# A nanobody against a response regulator receiver

The target was a response regulator receiver from Desulfurispirillum indicum, a type of domain familiar from bacterial two-component signalling.

Target sequence: MEVEEILKNKSVLIVEDEPLTRQMLARILSFRVGEVIVAANGKEGLELFHSRNPDIILSDLEMPVMNGADMIRAIRQVSPDKPIVVITAFDDDEHLACEADCVLVKPIFKKELLGVLAAVAQKL

The site took in the C-terminal helix, the preceding strand and its flanking loops, and the nearby N-terminus. The binder was a 113-residue nanobody, numbered here sequentially rather than by an antibody scheme.

Starting sequence: DVQLVESGGGLVQPGGSLRLSCAASESISRMHMLAWYRQGPGEQRELVAVILKGGGTYYADSVKGRFTISRDNAKNMVYLLMSNLRPEDTAVYYCNRHENAPWGQGTQVTVSS

Backbone model:
Amino acid sequence: MEVEEILKNKSVLIVEDEPLTRQMLARILSFRVGEVIVAANGKEGLELFHSRNPDIILSDLEMPVMNGADMIRAIRQVSPDKPIVVITAFDDDEHLACEADCVLVKPIFKKELLGVLAAVAQKL
Amino acid sequence: DVQLVESGGGLVQPGGSLRLSCAASESISRMHMLAWYRQGPGEQRELVAVILKGGGTYYADSVKGRFTISRDNAKNMVYLLMSNLRPEDTAVYYCNRHENAPWGQGTQVTVSS
């Protein structure tokens, strides 16, 4: 099944505080997923998780207000199996030990991102 | 520093099969993602297959149904079983944790009649 066939009916919540990175991620996913939902921080991300019930969460780990790790822990208490992909600048054991289904290290490569999202989506 | 060493490439006729191996210098059990990539002559490197720590997989459309990725955490090995090979599968194949990790030398697969 093609990436587009796997993802075209899925909603993805992007949680990223940096506006240009957020816009880039949304652009990569537009026309490839059924819906893109954007949040600028972990608090907004958690609110949108509750109100919109996205199929997949794509979150930066380092954010002000509420960081990605705290947001992920809160989500896991409610939905232990929610597909979560984390983006980080750091390739070390502390950041790789988070509760995400996959961790991607910046800079983000489009085909790698889409492949990982398709892989986590197939768990649904 | 994780080293990933590819092997198992070779010359094969169309319709043939090969199994590529990737040996890791460290435990792969905590790695969230392992993947195979390939670079054909004059082409950019492309993602071929992904396997996640939890077992989820992804395959590029060009190889789906013909290639199978697997991992053996106990042996620190990643595999790519390639079946029904085509000339278009000719490439150097690489195993890696993600695009930004250091690349190995790869293993050459040549499909020629």

At the outset, the binder's His32 and Met33 in CDR1 lay against the strand, while Leu52 and Tyr58 in CDR2 covered the helix. CDR3, from Arg97 to Asn100, reached the target's Asp91 and the stretch from Val105 to Glu112. All structures and outcomes here were computed predictions, not laboratory measurements.

## 1. R97N and E99N

The first pair to look at, R97N with E99N, greatly impaired predicted binding. In CDR3, Arg97 had formed a salt bridge with the target's Asp91, while Glu99 had rested against its Phe109 and Glu112. The variant could not be placed reliably. Losing the salt bridge was a plausible cause, though neither substitution was tested alone.

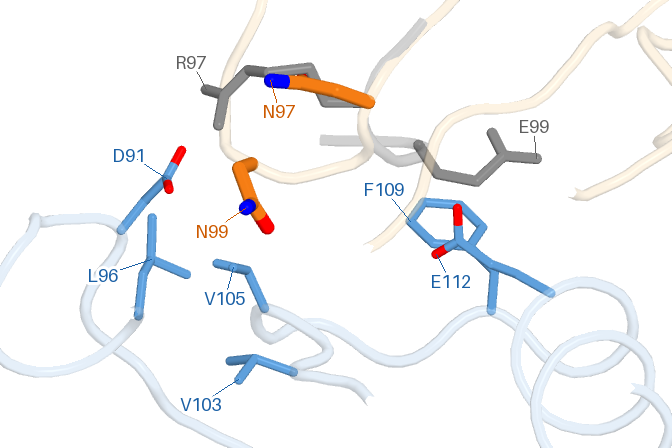
R97N and E99N overlaid on the earlier pose near Asp91, Phe109 and Glu112, with old side chains gray, new ones orange and target residues blue. Only one of the repeated predictions is pictured each time, with dashes for its possible hydrogen bonds; the text goes by what most predictions agree on, which may be fewer bonds.

## 2. R97K and N100R

Against the working design, still the starting sequence, R97K with N100R likely lost on predicted binding. Lys97 preserved the salt bridge to the target's Asp91. Arg100 lay against the target's Pro107 and Phe109 but lacked the hydrogen bonds Asn100 had made to the backbone of Val105, Lys106 and Pro107. Those bonds may have been the main cost, although the binder's Met33 also lost contact with target Val116.

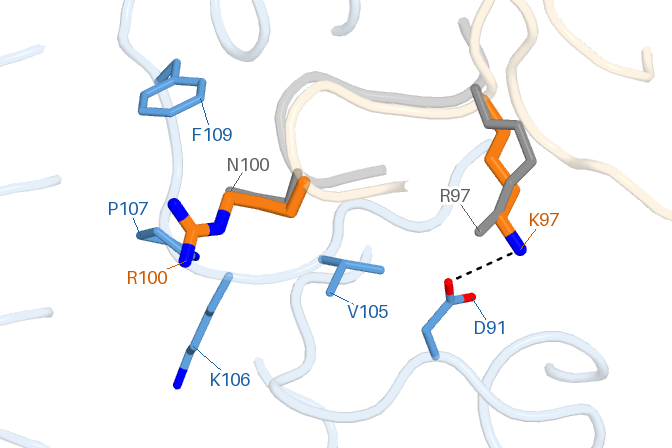
R97K and N100R beside the target's Asp91, Val105, Pro107 and Phe109.

## 3. H32F

The sequence containing H32F was predicted to bind more tightly, and it became the working design. His32 in CDR1 had touched the target's Leu96, Cys102 and Val103 and hydrogen-bonded to the Leu96 backbone. Phenylalanine gave up that bond, kept all three neighbours and added Ala100. This largely nonpolar patch apparently gained more from a hydrophobic ring than from the polar contact.

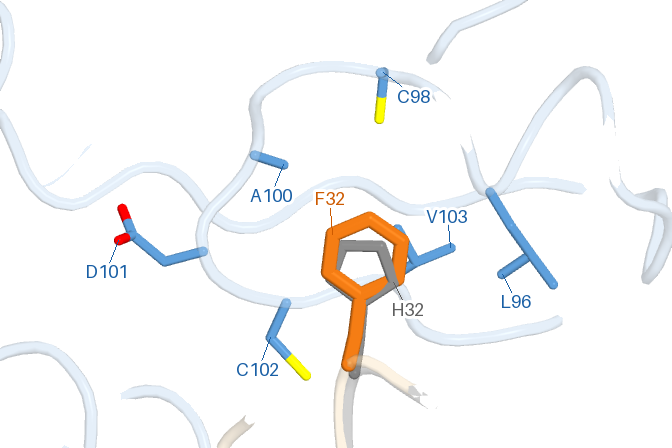
H32F among the target's Leu96, Ala100, Cys102 and Val103.

## 4. R97A and E99D

Frankly, the R97A and E99D mutant looked like a large setback in the prediction, with no dependable binding pose. Alanine removed the CDR3 charge that had paired with the target's Asp91. Aspartate shortened binder residue 99 while leaving it negative, like the target's neighbouring Glu112. As in step 1, the missing arginine was a suspect without being isolated.

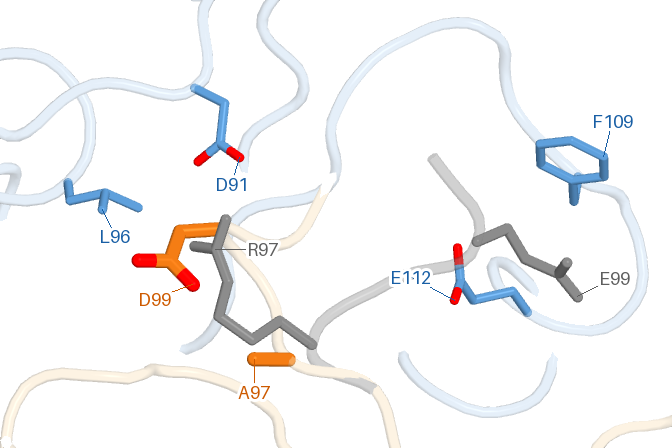
R97A and E99D superimposed on the earlier pose, near the target's Asp91, Phe109 and Glu112.

## 5. G56Q

For G56Q, the computed verdict was improved binding, and the substitution was carried forward alongside H32F. Gly56 in CDR2 had only grazed the target's Ala119, whereas glutamine lay against Ala119, Gln122 and Lys123. A long, neutral, polar side chain seemed well suited to this end of the helix, adding contact among residues that are themselves partly polar.

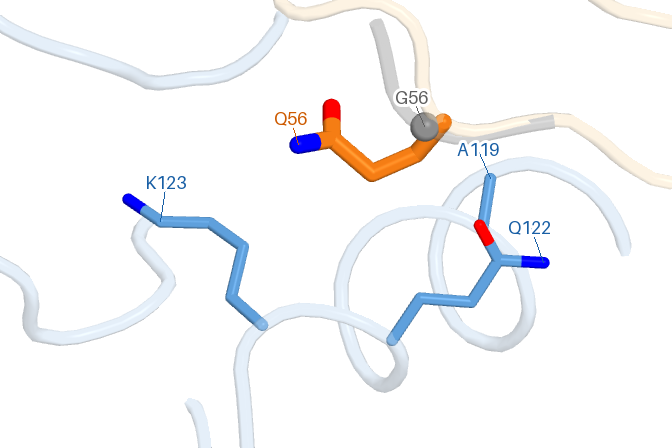
G56Q beside the target's Ala119, Gln122 and Lys123.

## 6. Y58L

With Y58L, predicted affinity went sharply down. Tyr58 in CDR2 had covered the target's Val3, Gly115, Ala118 and Ala119, and leucine no longer reached Ala119. Elsewhere, binder Met33 parted from target Cys102 and Val116, and binder Gln56 from target Gln122. Glycine and alanines leave a flat helix face that suits an aromatic ring, and the branched leucine may have disturbed how the nanobody sat on it.

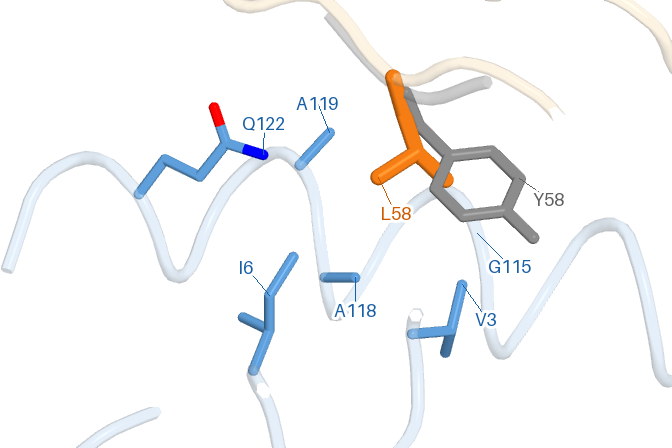
Y58L facing the target's Val3, Gly115, Ala118 and Ala119.

## 7. N100I

Next to consider was N100I, which severely impaired modelled binding. Asn100 in CDR3 had hydrogen-bonded to the target backbone from Val105 to Pro107 and touched Pro107 and Phe109. An isoleucine side chain cannot make such bonds, and no convincing complex emerged. Together with step 2, this suggested that the target loop preferred a compact polar partner.

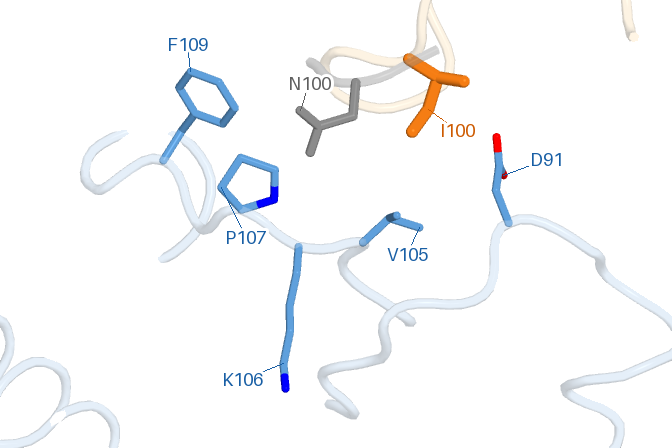
N100I laid onto the earlier pose, by the target's Val105, Lys106, Pro107 and Phe109.

## 8. M33L

Compared with the working design, M33L lost heavily on predicted binding. Met33 in CDR1 had spanned the target's strand and helix, touching Cys102, Glu112 and Val116, while the leucine variant had no trustworthy placement. Both residues are hydrophobic, so shape was the likelier issue: methionine is unbranched and flexible, and can thread where leucine may not fit.

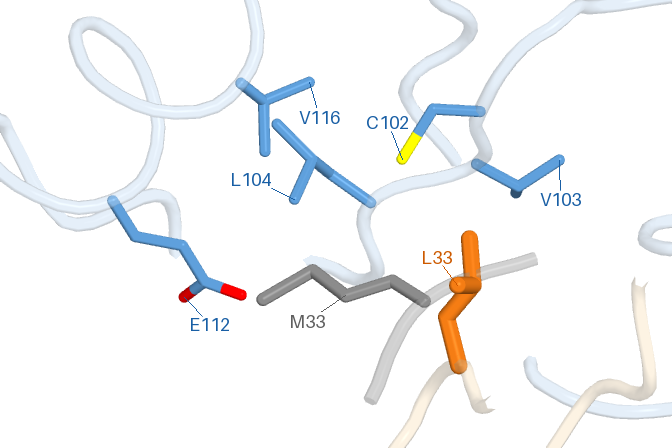
M33L near the target's Cys102, Glu112 and Val116.

## 9. Q56A

The sequence carrying Q56A was expected to bind more loosely. Alanine kept the CDR2 contact with the target's Ala119 but fell short of Gln122 and Lys123. This supported the reading of step 5, that glutamine helped through its reach along the helix and not merely by replacing a flexible glycine.

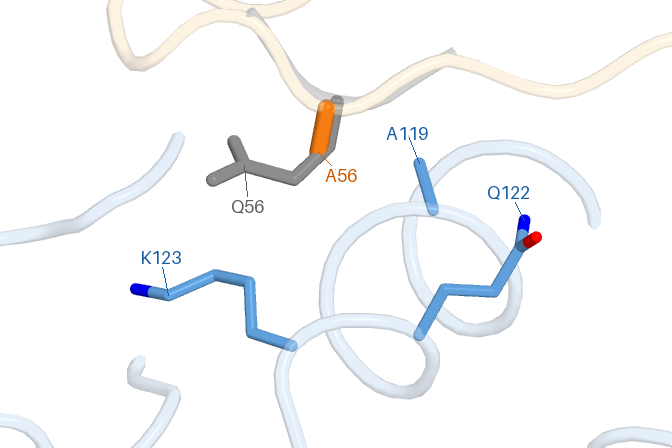
Q56A opposite the target's Ala119, Gln122 and Lys123.

## 10. H98W

The H98W mutant, as modelled, looked like a long stride backward. His98 in CDR3 had hydrogen-bonded to the target's Asp91 and leaned on its Val105. With tryptophan, the nanobody's position became uncertain. The double ring may have been too bulky to serve both neighbours.

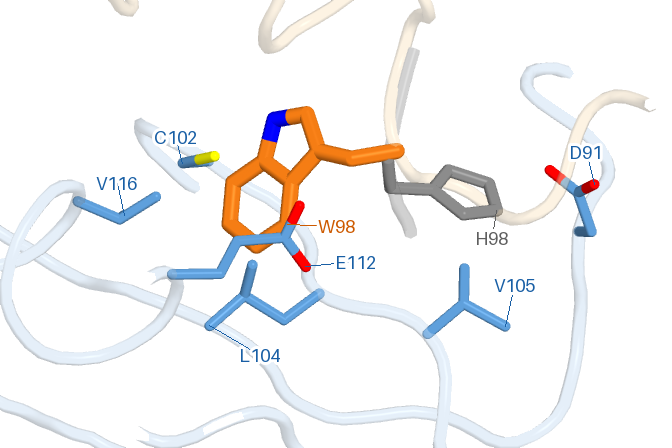
H98W overlaid on the earlier pose, near the target's Asp91, Val105 and Glu112.

## 11. H98Y

The call on H98Y was much weaker predicted binding than the working design. Again no reliable pose remained to compare with histidine's contacts at the target's Asp91 and Val105. Tyrosine can donate a hydrogen bond, but from farther out. With both larger aromatics faring badly, histidine's compact ring seemed important.

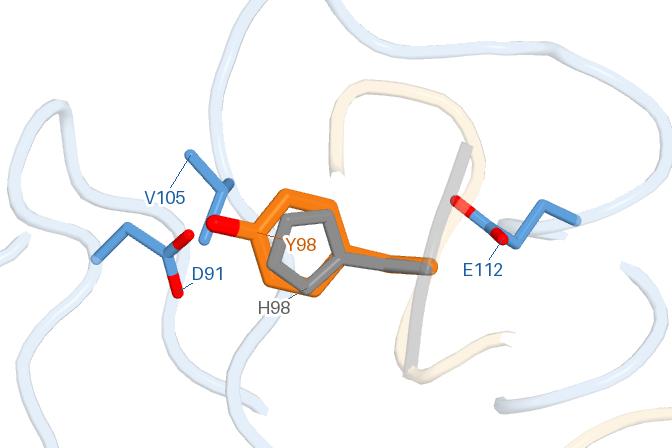
H98Y placed on the earlier pose, with the target's Asp91, Val105 and Glu112.

## 12. M33V and T57D

With M33V and T57D, computed affinity fell steeply, and the complex was poorly defined. Valine shortened the CDR1 side chain that had reached the target's Cys102, Glu112 and Val116. Thr57 in CDR2 had made a backbone hydrogen bond to target Gln122, which aspartate could in principle retain. Step 8 made Met33 the likelier loss, without clearing T57D.

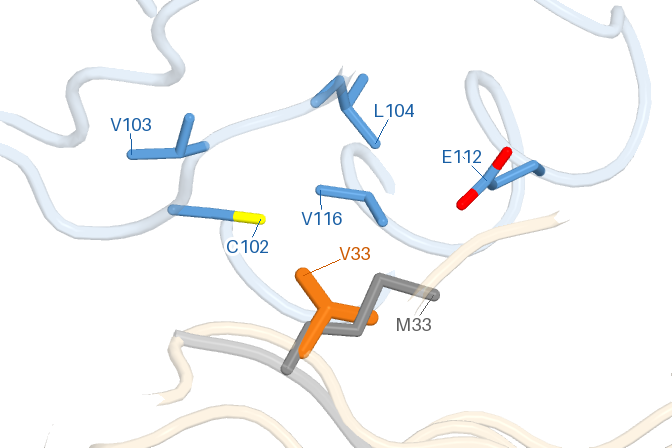
M33V beside the target's Cys102, Glu112 and Val116.

## 13. L52G and E99G

Another pair to look at, L52G with E99G, strongly impaired predicted binding. Leu52 in CDR2 had nestled against the target's Cys102, Ala119 and Val120, and Glu99 in CDR3 against its Phe109 and Glu112. The variant found no secure placement. Glycine removes side-chain packing and loosens the backbone, and either effect could have mattered at either position.

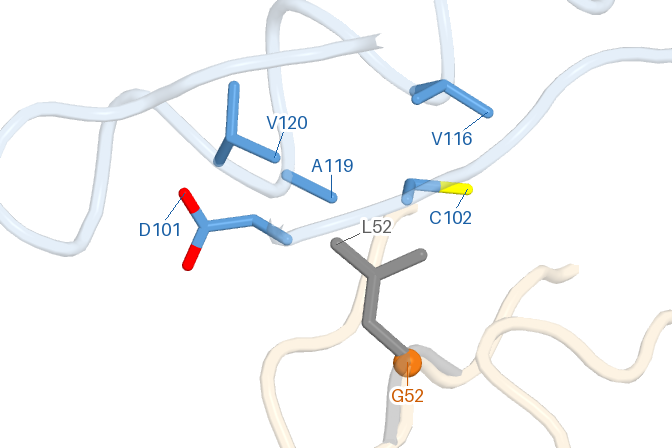
L52G superimposed on the earlier pose, by the target's Cys102, Ala119 and Val120.

## 14. K53R and E99I

Against the working design, K53R with E99I likely won on predicted binding, and both substitutions were kept. Ile99 in CDR3 retained the packing against the target's Phe109 and Glu112 and the backbone hydrogen bond to Glu112, while removing a negative charge beside that glutamate. In CDR2, Lys53 had made no lasting contact, and Arg53 only brushed target Ala100. Binder Asn100 lost its bond to the backbone of target Lys106. Relief of charge repulsion was an attractive explanation, but the two contributions were never separated.

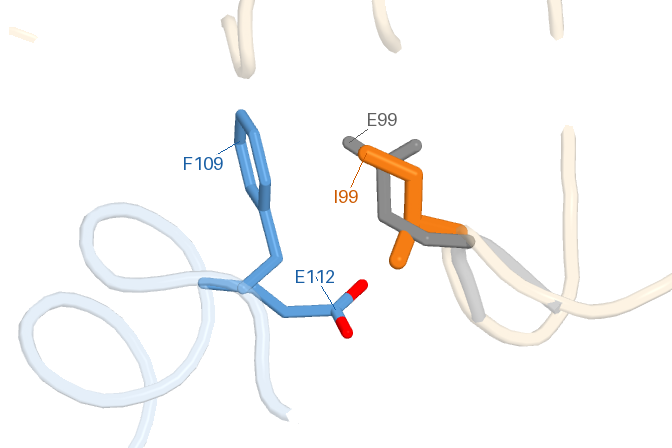
E99I against the target's Phe109 and Glu112.

## 15. F32G and Y58S

The sequence containing F32G and Y58S was predicted to bind more loosely. Phe32 in CDR1 had covered the target's Leu96, Cys102 and Val103, whereas glycine merely skimmed Asp101 and Cys102. Ser58 in CDR2 lost target Val3, kept Ala118 and Ala119, and hydrogen-bonded to the Gly115 backbone. In the binder framework, Asp61 gained packing and a hydrogen bond at target Met1, while Lys64 lost its packing there.

The new bonds may have softened the loss of two rings, but the contacts did not fully explain why this setback was smaller than that of Y58L in an earlier design.

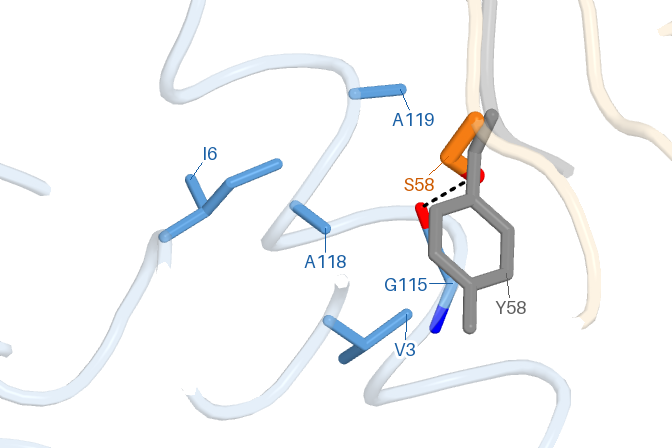
Y58S facing the target's Val3, Gly115, Ala118 and Ala119.

## 16. F32Q and R97H

Frankly, the F32Q and R97H mutant looked far worse in the prediction and gave no credible pose. Glutamine put a polar amide where the CDR1 ring had met the target's Leu96, Cys102 and Val103. Histidine, shorter than arginine and mostly neutral, was unlikely to sustain the CDR3 salt bridge to target Asp91. Either loss could have contributed.

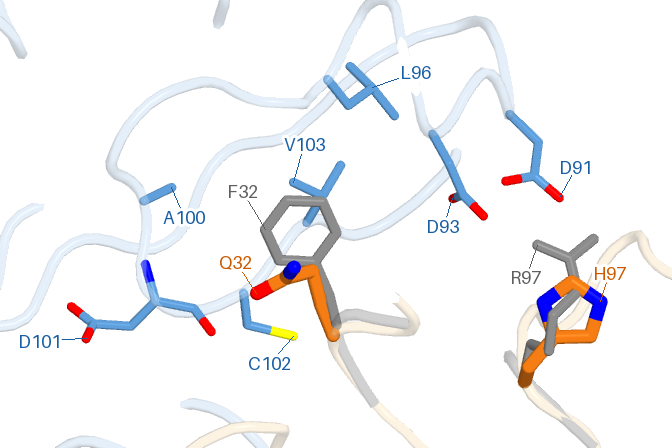
F32Q and R97H laid onto the earlier pose, near the target's Asp91, Leu96, Cys102 and Val103.

## The final design and what the target wanted

The best design came from step 14. It carried H32F, K53R, G56Q and E99I, had a confidently modelled interface, and was predicted to bind far better than the starting nanobody.

Final sequence: DVQLVESGGGLVQPGGSLRLSCAASESISRMFMLAWYRQGPGEQRELVAVILRGGQTYYADSVKGRFTISRDNAKNMVYLLMSNLRPEDTAVYYCNRHINAPWGQGTQVTVSS

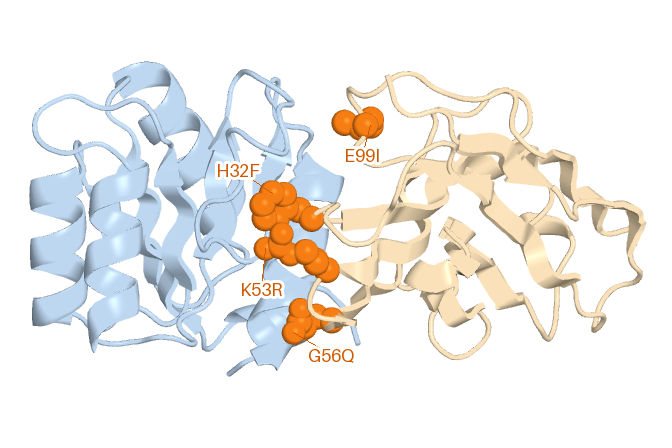
The final complex, with the target pale blue, the binder pale orange and side chains that differ from the start as orange spheres.

The predictions favored a hydrophobic centre around the target's Cys102 and the adjacent helix, supplied by the binder's aromatic Phe32, unbranched Met33 and aliphatic Leu52, with Tyr58 over the flat helix face. At the helix end, they preferred the reach of binder Gln56 to glycine or alanine.

In CDR3, they favored a positive Arg97 opposite target Asp91, a compact His98 against target Val105, and Asn100 bonding to the target backbone. Nonpolar Ile99 appeared to suit the target's Phe109 and Glu112, though it was tested only with Arg53, and the evidence for Leu52 and Arg97 likewise came from paired substitutions.

In the binder, the predictions argued against branching at 33, larger rings at 98, losing the amide at 100 or the charge at 97, and trimming the side chains that covered the nonpolar centre.